The target is a YqgF/RNase H-like domain-containing protein.

Target sequence: MIRVGIDCGVKTGFAVAEKGVLNRVETLTITKAMEEEKLLHAQDPDLVVRIEDARLRTWFGSADARQAKSGAGVREGVGSVKRDCSIWEQFCIEQGIKYELVHPAANMTKTKSDYFNRITGWIGRTSEHGRDAGMLVHGRLK

Starting minibinder sequence: SIDAAFFAVLERLKKATSLREIRRYERQMRRLARAQPNPRKRAGMFSIIDNAVEKMLYINRVLQAQRRRRQ

The predicted pose of the binder on its target:
């Protein structure tokens, strides 16, 4: 059972897990990540994509302390990521790919690489975007 | 507010270092989610709890297993 983690943005976090074990942790362009997801879906039509969806932060208004502290500059950056998240959702719908939207607060983001490697068993270098995507799918047995 | 309390407890959960702490924060979050009157927000809160607790339980198991192995 393949799970694909997507950390939305121009620099897209892309991770692949089988039975909760990571075998890919990368930063790709949006278009390359979409192409890779299509290839994986052709191999396993039952794969599930887990998308960290920045749009869900506004779901609770100003109750999310991270958003409340960030101000106008972060809203601009968050707006671009929200657009990317909606594009990813639409892509999954158009391709018939199963997906889940994950509230950013539910994900452990910005994990340092040594801690990430320790808890996931990953050997080698990772990018922050890759690690954030990996945390969406690592250890999930469903 | 219910929302603010929920996210505050969630941040504590992410820092939990024991099974006891994970389960304590899980119980607190579930009580807050049950008290949320908005059904869409309530469903979202339960989804957040399920995702975060599952991850923390897995991390705790991995870290405990590492402690048992000699280096």
């Amino acid at each position: 059972m393949i799970r694909v983690g997507i950390d939305c943005g121009v620099k897209t976090g892309f991770a692949v897990a089988e039975k909760g074990v990571l075998n890919r942790v990368e930063t790709l362009t949006i278009t390359k990540a979409m192409e890779e997801e299509k290839l994986l879906h052709a191999q396993d039509p039952d794969l599930v994509v887990r998308i960290e969806d920045a749009r869900l932060r506004t779901w609770f208004g100003s109750a999310d302390a991270r958003q409340a502290k960030s101000g106008a500059g972060v809203r601009e950056g968050v707006g671009s990521v929200k657009r990317d998240c909606s594009i990813w959702e639409q892509f999954c719908i158009e391709q018939g790919i199963k997906y889940e939207l994950v509230h950013p607060a539910a994900n452990m983001t910005k994990t340092k690489s040594d801690y990430f490697n320790r808890i996931t068993g990953w050997i080698g270098r990772t990018s922050e975007h890759g690690r954030d995507a990996g945390m969406l799918v690592h250890g999930r047995l469903k | 507010s219910i929302d603010a309390a929920f996210f505050a407890v969630l941040e504590r959960l992410k820092k939990a270092t024991s099974l006891r702490e994970i389960r304590r924060y899980e119980r607190q979050m579930r009580r807050l989610a049950r008290a949320q009157p908005n059904p869409r927000k309530r469903a979202g809160m339960f989804s957040i709890i399920d995702n975060a607790v599952e991850k923390m339980l897995y991390i705790n198991r991995v870290l405990q297993a590492q402690r048992r192995r000699r280096q």

All structures and binding outcomes here are computed, not measured.

## Trial 1

Problem: Rate the binder mutations F to L at position 7, L to R at 10 and L to Q at 63: helpful, harmful or neutral?

Solution: Predicted harmful, so the starting design remains the parent, the best design so far. On binder helix 1, F7 contacts target F60, A63, H103 and A105, whereas the smaller leucine keeps only F60. Binder R10 takes over K14's hydrogen bonds to the target backbone, and helix 3's Q63 loses target R118. No single mutation can be blamed.

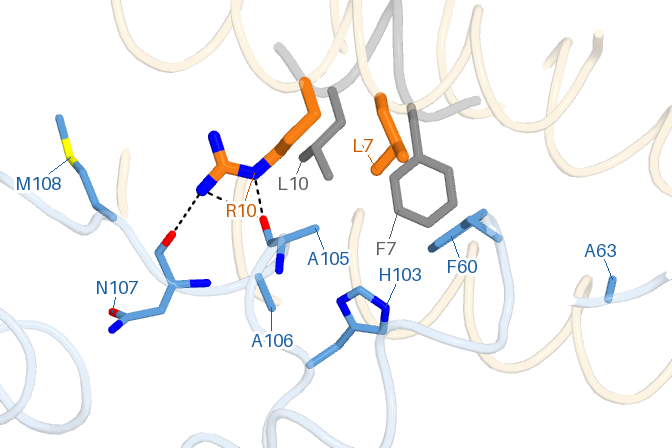
F to L at position 7 and L to R at 10 (old side chains gray, new orange), with target F60, H103 and A105 (blue). Here and below, any dashes link polar atoms that lie close in one sampled model; the text goes by what most predictions agree on, which may be fewer bonds.

## Trial 2

Problem: Is the interaction likely to be reinforced by I to F at position 48?

Solution: No, it is predicted to be greatly undermined. This helix 3 isoleucine rests against target F60, H103 and A106. Phenylalanine trades F60 and A106 for A105, and contacts farther along the helix disappear, suggesting that the ring fits poorly.

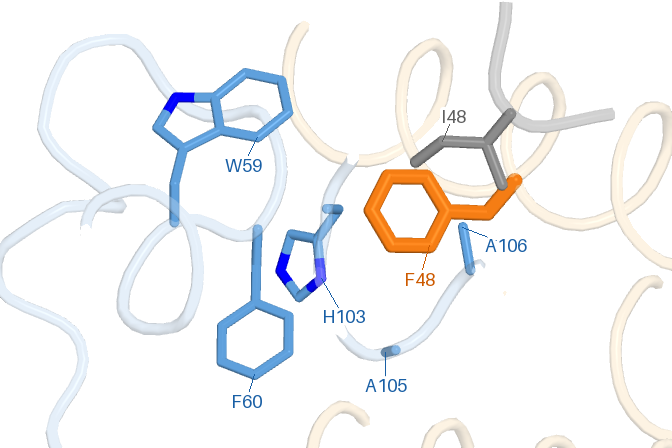
I to F at position 48, with target F60, H103, A105 and A106.

## Trial 3

Problem: Does K to L at position 55 hurt binding?

Solution: No, predicted binding is essentially unchanged, and the parent stays. This helix 3 position loses hydrogen bonds to target M135 and H138, but nonpolar contact with M108 and M135 may compensate.

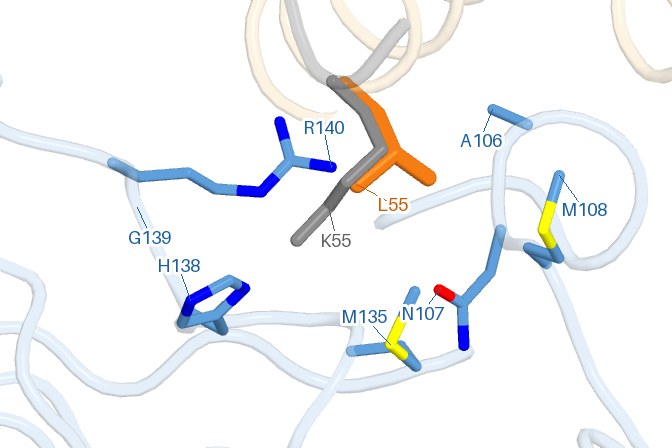
K to L at position 55, with target M108, M135 and H138.

## Trial 4

Problem: Do L to D at position 10, N to Q at 51 and E to W at 54 impair binding?

Solution: No, modelled binding is left intact. D10 still touches target A105. On helix 3, Q51 keeps the hydrogen bond to target R50 but not R140, while W54 replaces a salt bridge to R140 with packing against G139 and R140.

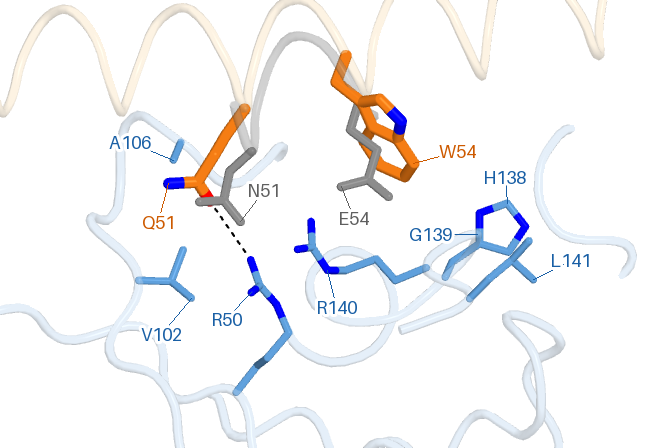
N to Q at position 51 and E to W at 54, with target R50 and R140.

## Trial 5

Problem: State whether combining A to P at position 4, I to K at 48 and Y to F at 58 is favourable.

Solution: Predicted strongly unfavourable. The binder cannot be placed reliably, so its contacts are unknown. A charge at position 48, beside target F60 and A106, is a plausible but unisolated cause.

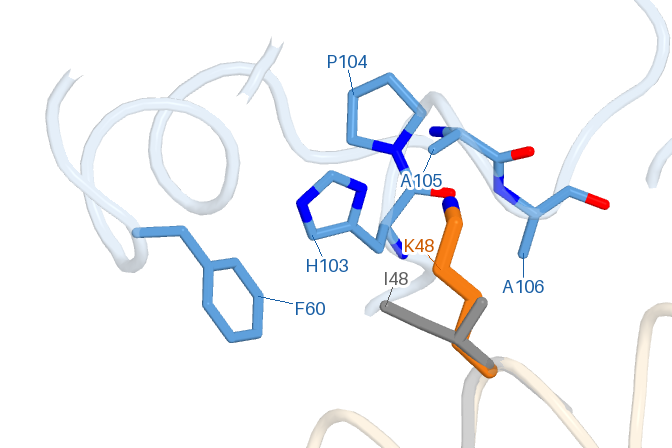
I to K at position 48, laid onto the parent's pose, with target F60, H103 and A106.

## Trial 6

Problem: Only improvements fit the budget. Does combining D to G at position 3, F to N at 7 and R to W at 40 qualify?

Solution: It doesn't; predicted binding goes down. None of the new residues holds a steady contact. Losing F7's broad aromatic packing may matter most, though position 40 also leaves target W59.

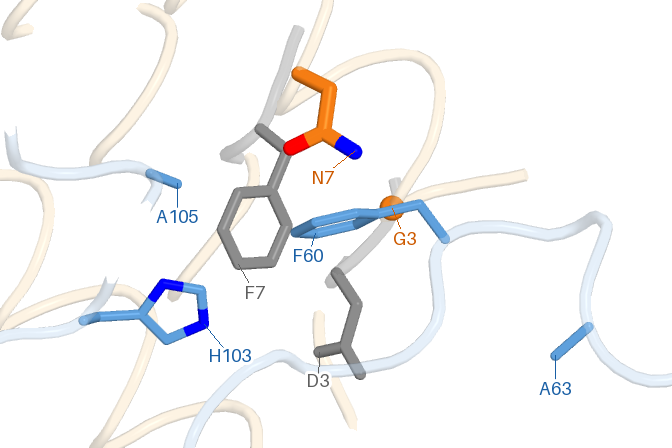
F to N at position 7 and D to G at 3, with target F60 and A63.

## Trial 7

Problem: Rate R to M at position 40: helps, hurts or neutral?

Solution: Predicted neutral. On helix 3, arginine lies against target W59, which methionine only grazes, so this contact seems dispensable.

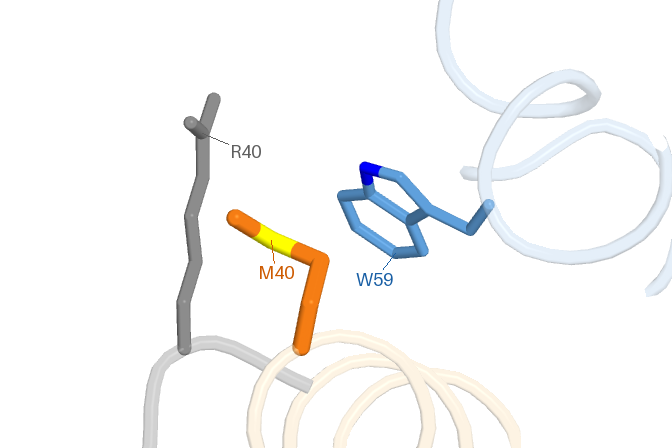
R to M at position 40, with target W59.

## Trial 8

Problem: Are D to F at position 3, Y to S at 58 and I to F at 59 likely to reinforce the interaction?

Solution: No, they are predicted to undermine it severely, leaving no dependable pose. On the parent's helix 3, Y58 covers target H138 and G139, and I59 meets target M108 and I119. Serine may be too small, or F59 too bulky.

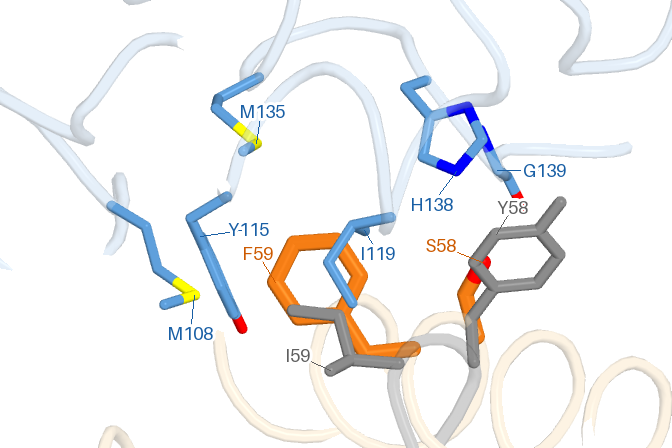
I to F at position 59 and Y to S at 58, with target M108, I119 and H138.

## Trial 9

Problem: Does L to E at position 63 hurt binding?

Solution: No, computed binding is essentially unchanged. Glutamate turns packing against target R118 into a salt bridge and touches I119, perhaps offsetting hydrogen bonds lost by binder K14 and K55.

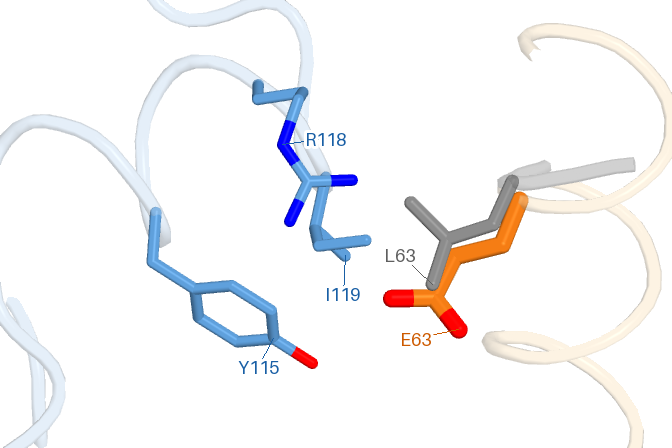
L to E at position 63, with target R118 and I119.

## Trial 10

Problem: Does K to F at position 41 impair binding?

Solution: No, predicted binding is left intact. This helix 3 lysine already touches target F60, and the ring adds W59 without evident benefit.

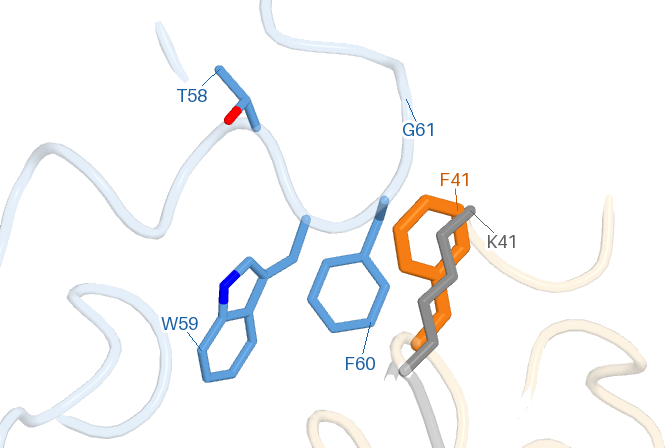
K to F at position 41, with target W59 and F60.

## Trial 11

Problem: State whether L to G at position 63 is favourable or unfavourable.

Solution: Predicted unfavourable. Glycine loses target R118, and binder V62 leaves target I119. Since glutamate is tolerated, the position probably needs a side chain for contact or helix stability.

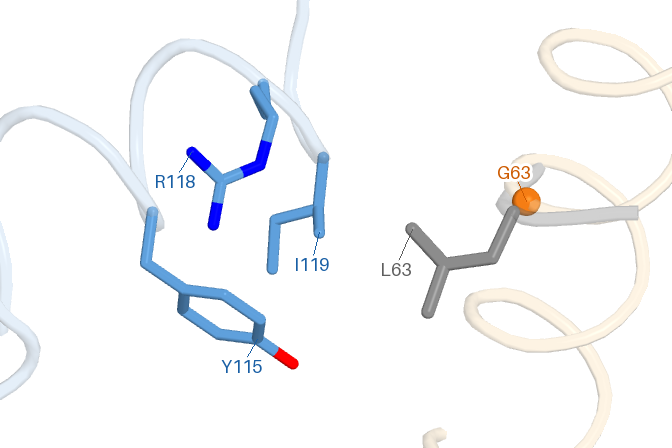
L to G at position 63, with target R118 and I119.

## Trial 12

Problem: With budget only for improvements, does K to I at position 41 qualify?

Solution: It doesn't; predicted binding is flat. Like phenylalanine, isoleucine keeps target F60 and adds W59, while binder F7 slips off target H103.

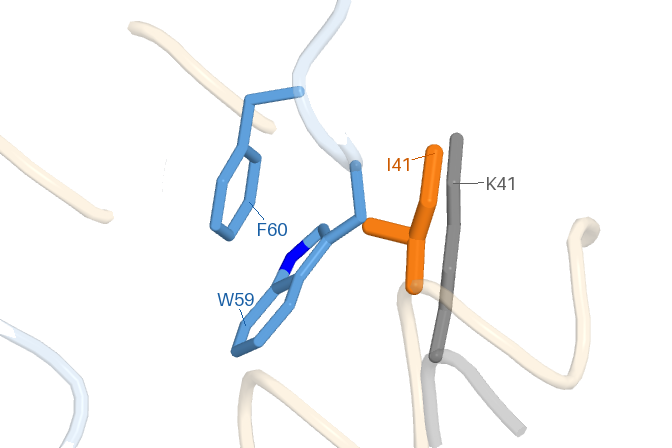
K to I at position 41, with target W59 and F60.

## Trial 13

Problem: Rate F to D at position 7, N to M at 51 and I to H at 59: helpful, harmful or neutral?

Solution: Predicted very harmful, with no trustworthy pose. Positions 7 and 59 turn polar where the parent uses hydrophobic packing, and methionine cannot reproduce N51's hydrogen bonds to target R50 and R140. Any of these could contribute.

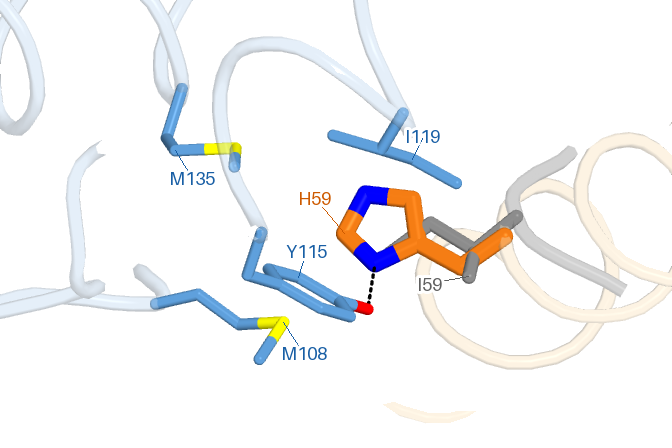
I to H at position 59, with target M108 and I119.

## Trial 14

Problem: Are D to G at position 3, N to R at 51 and A to P at 52 likely to reinforce the interaction?

Solution: No, it is expected to stay as is. G3 makes no steady contact, P52 settles against target A106, and R51 replaces hydrogen bonds with positive charge near target R50 and R140. The contacts don't explain why this is tolerated.

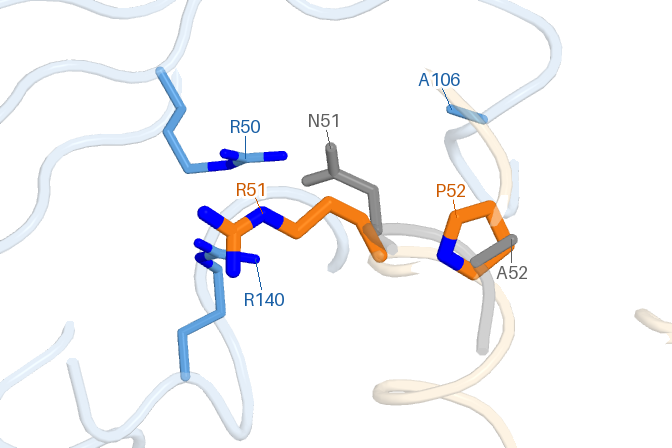
N to R at position 51 and A to P at 52, with target R50, A106 and R140.

## Trial 15

Problem: Does N to D at position 51 hurt binding?

Solution: No, it is predicted to help, and this variant becomes the parent. Hydrogen bonds to target R50 and R140 become salt bridges, with a backbone hydrogen bond to R140 as well. Aspartate adds complementary charge in nearly the same shape, apparently outweighing binder L63's lost contact with target R118.

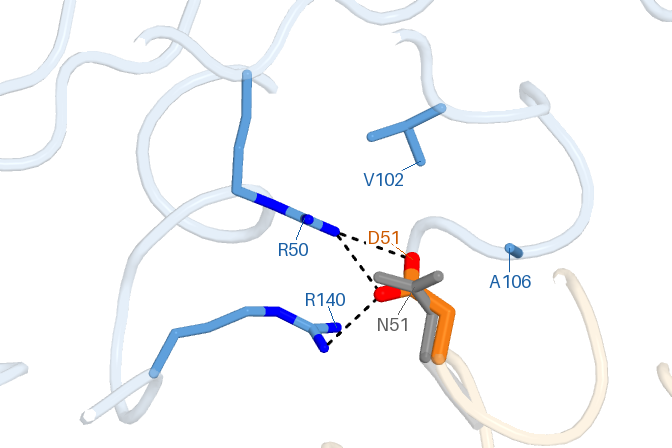
N to D at position 51, with target R50 and R140.

## Trial 16

Problem: Does K to Q at position 55 impair the new parent's binding?

Solution: Yes, predicted binding is impaired. Glutamine keeps the hydrogen bond to target M135's backbone but loses packing there and the bonds to H138. Leucine gives up those bonds harmlessly in trial 3, so their loss seems an incomplete explanation.

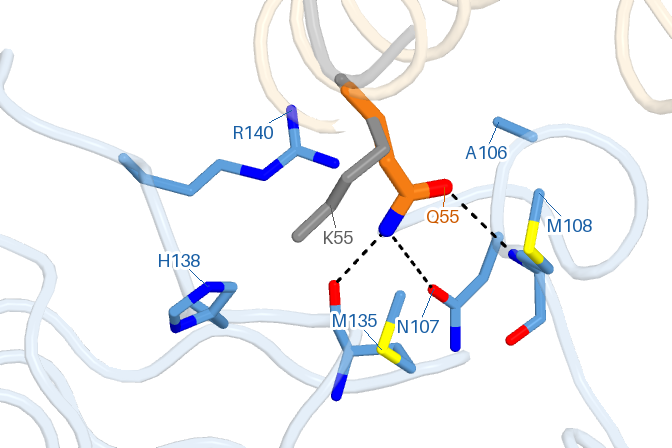
K to Q at position 55, with target M135, H138 and R140.

## Trial 17

Problem: State whether combining F to Y at position 7, R to F at 40 and A to W at 52 is favourable.

Solution: Predicted unfavourable. F40 retains target W59, and W52 gains contacts from target A105 to M108. However, Y7 trades its packing for a hydrogen bond to target F60's backbone, and binder L10 and K14 lose their contacts, suggesting that helix 1 is displaced.

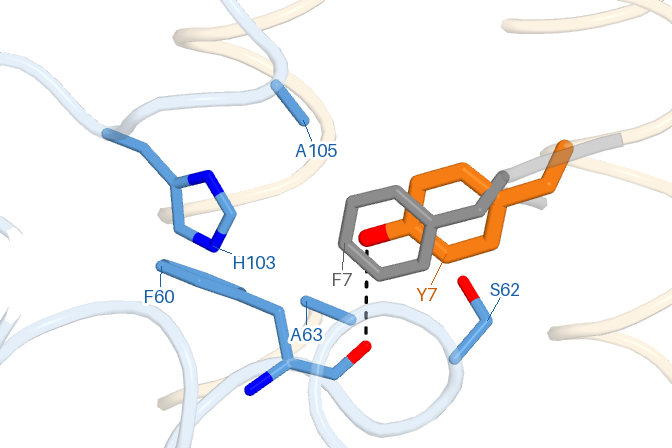
F to Y at position 7, with target F60, H103 and A105.

## Trial 18

Problem: Only improvements are affordable. Does combining A to V at position 4, D to G at 50 and K to Q at 55 qualify?

Solution: It doesn't; predicted binding goes down. V4 merely brushes target A63, and Q55 bonds to the backbone of target M108 and M135 but loses H138. Binder position 50 has no steady contact either way, though glycine may loosen helix 3.

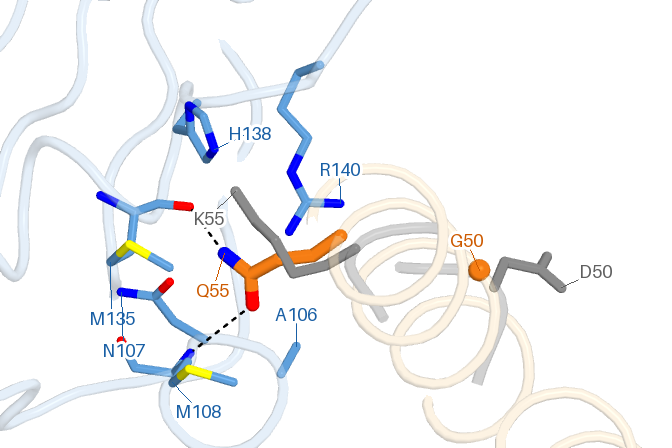
K to Q at position 55 and D to G at 50, with target M108, M135 and H138.

## Trial 19

Problem: Rate G to L at position 44, K to Q at 55 and Y to I at 58: helpful, harmful or neutral?

Solution: Predicted helpful, and all three are carried forward. On helix 3, G44 scarcely reaches target F60, whereas leucine nestles against hydrophobic L56, W59 and F60. Q55 hydrogen-bonds to target N107 and the backbone of M108 and M135, while I58 swaps target H138 for R140. Because Q55 alone hurts, L44 is a plausible source of the gain, but no variant isolates it.

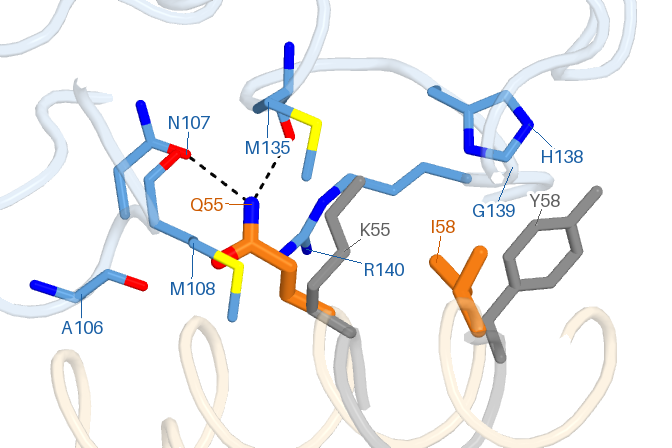
K to Q at position 55 and Y to I at 58, with target N107, M108, M135 and R140.

## What the target wants

The best design carries the mutations of trials 15 and 19 and is predicted to bind far better than the start, with a confidently modelled interface.

Final sequence: SIDAAFFAVLERLKKATSLREIRRYERQMRRLARAQPNPRKRALMFSIIDDAVEQMLIINRVLQAQRRRRQ

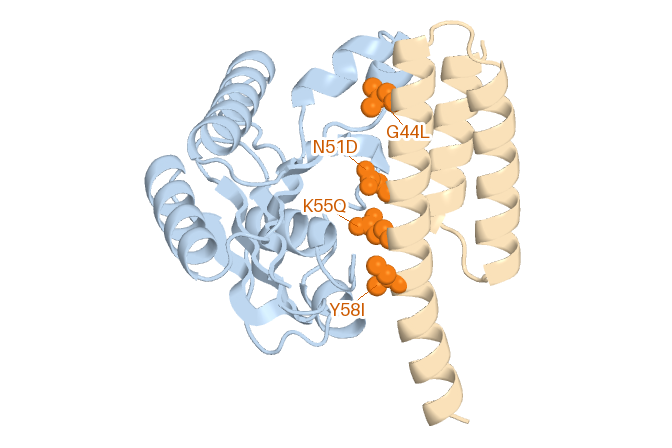
The final complex, with the target pale blue, the binder pale orange and side chains that differ from the start as orange spheres.

The predictions favor hydrophobic binder residues around target F60: phenylalanine at 7, isoleucine at 48 and probably leucine at 44. They also favor aspartate at 51, facing target R50 and R140, and probably isoleucine at 59, against target M108 and I119. Binder positions 40 and 41 tolerate the single substitutions tried, 63 accepts leucine or glutamate, and glutamine at 55 appears in an improvement only alongside L44 and I58.

They disfavor phenylalanine at 48 and glycine at 63. Combined mutations also suggest avoiding lysine at 48, rings at 59 and replacements for F7.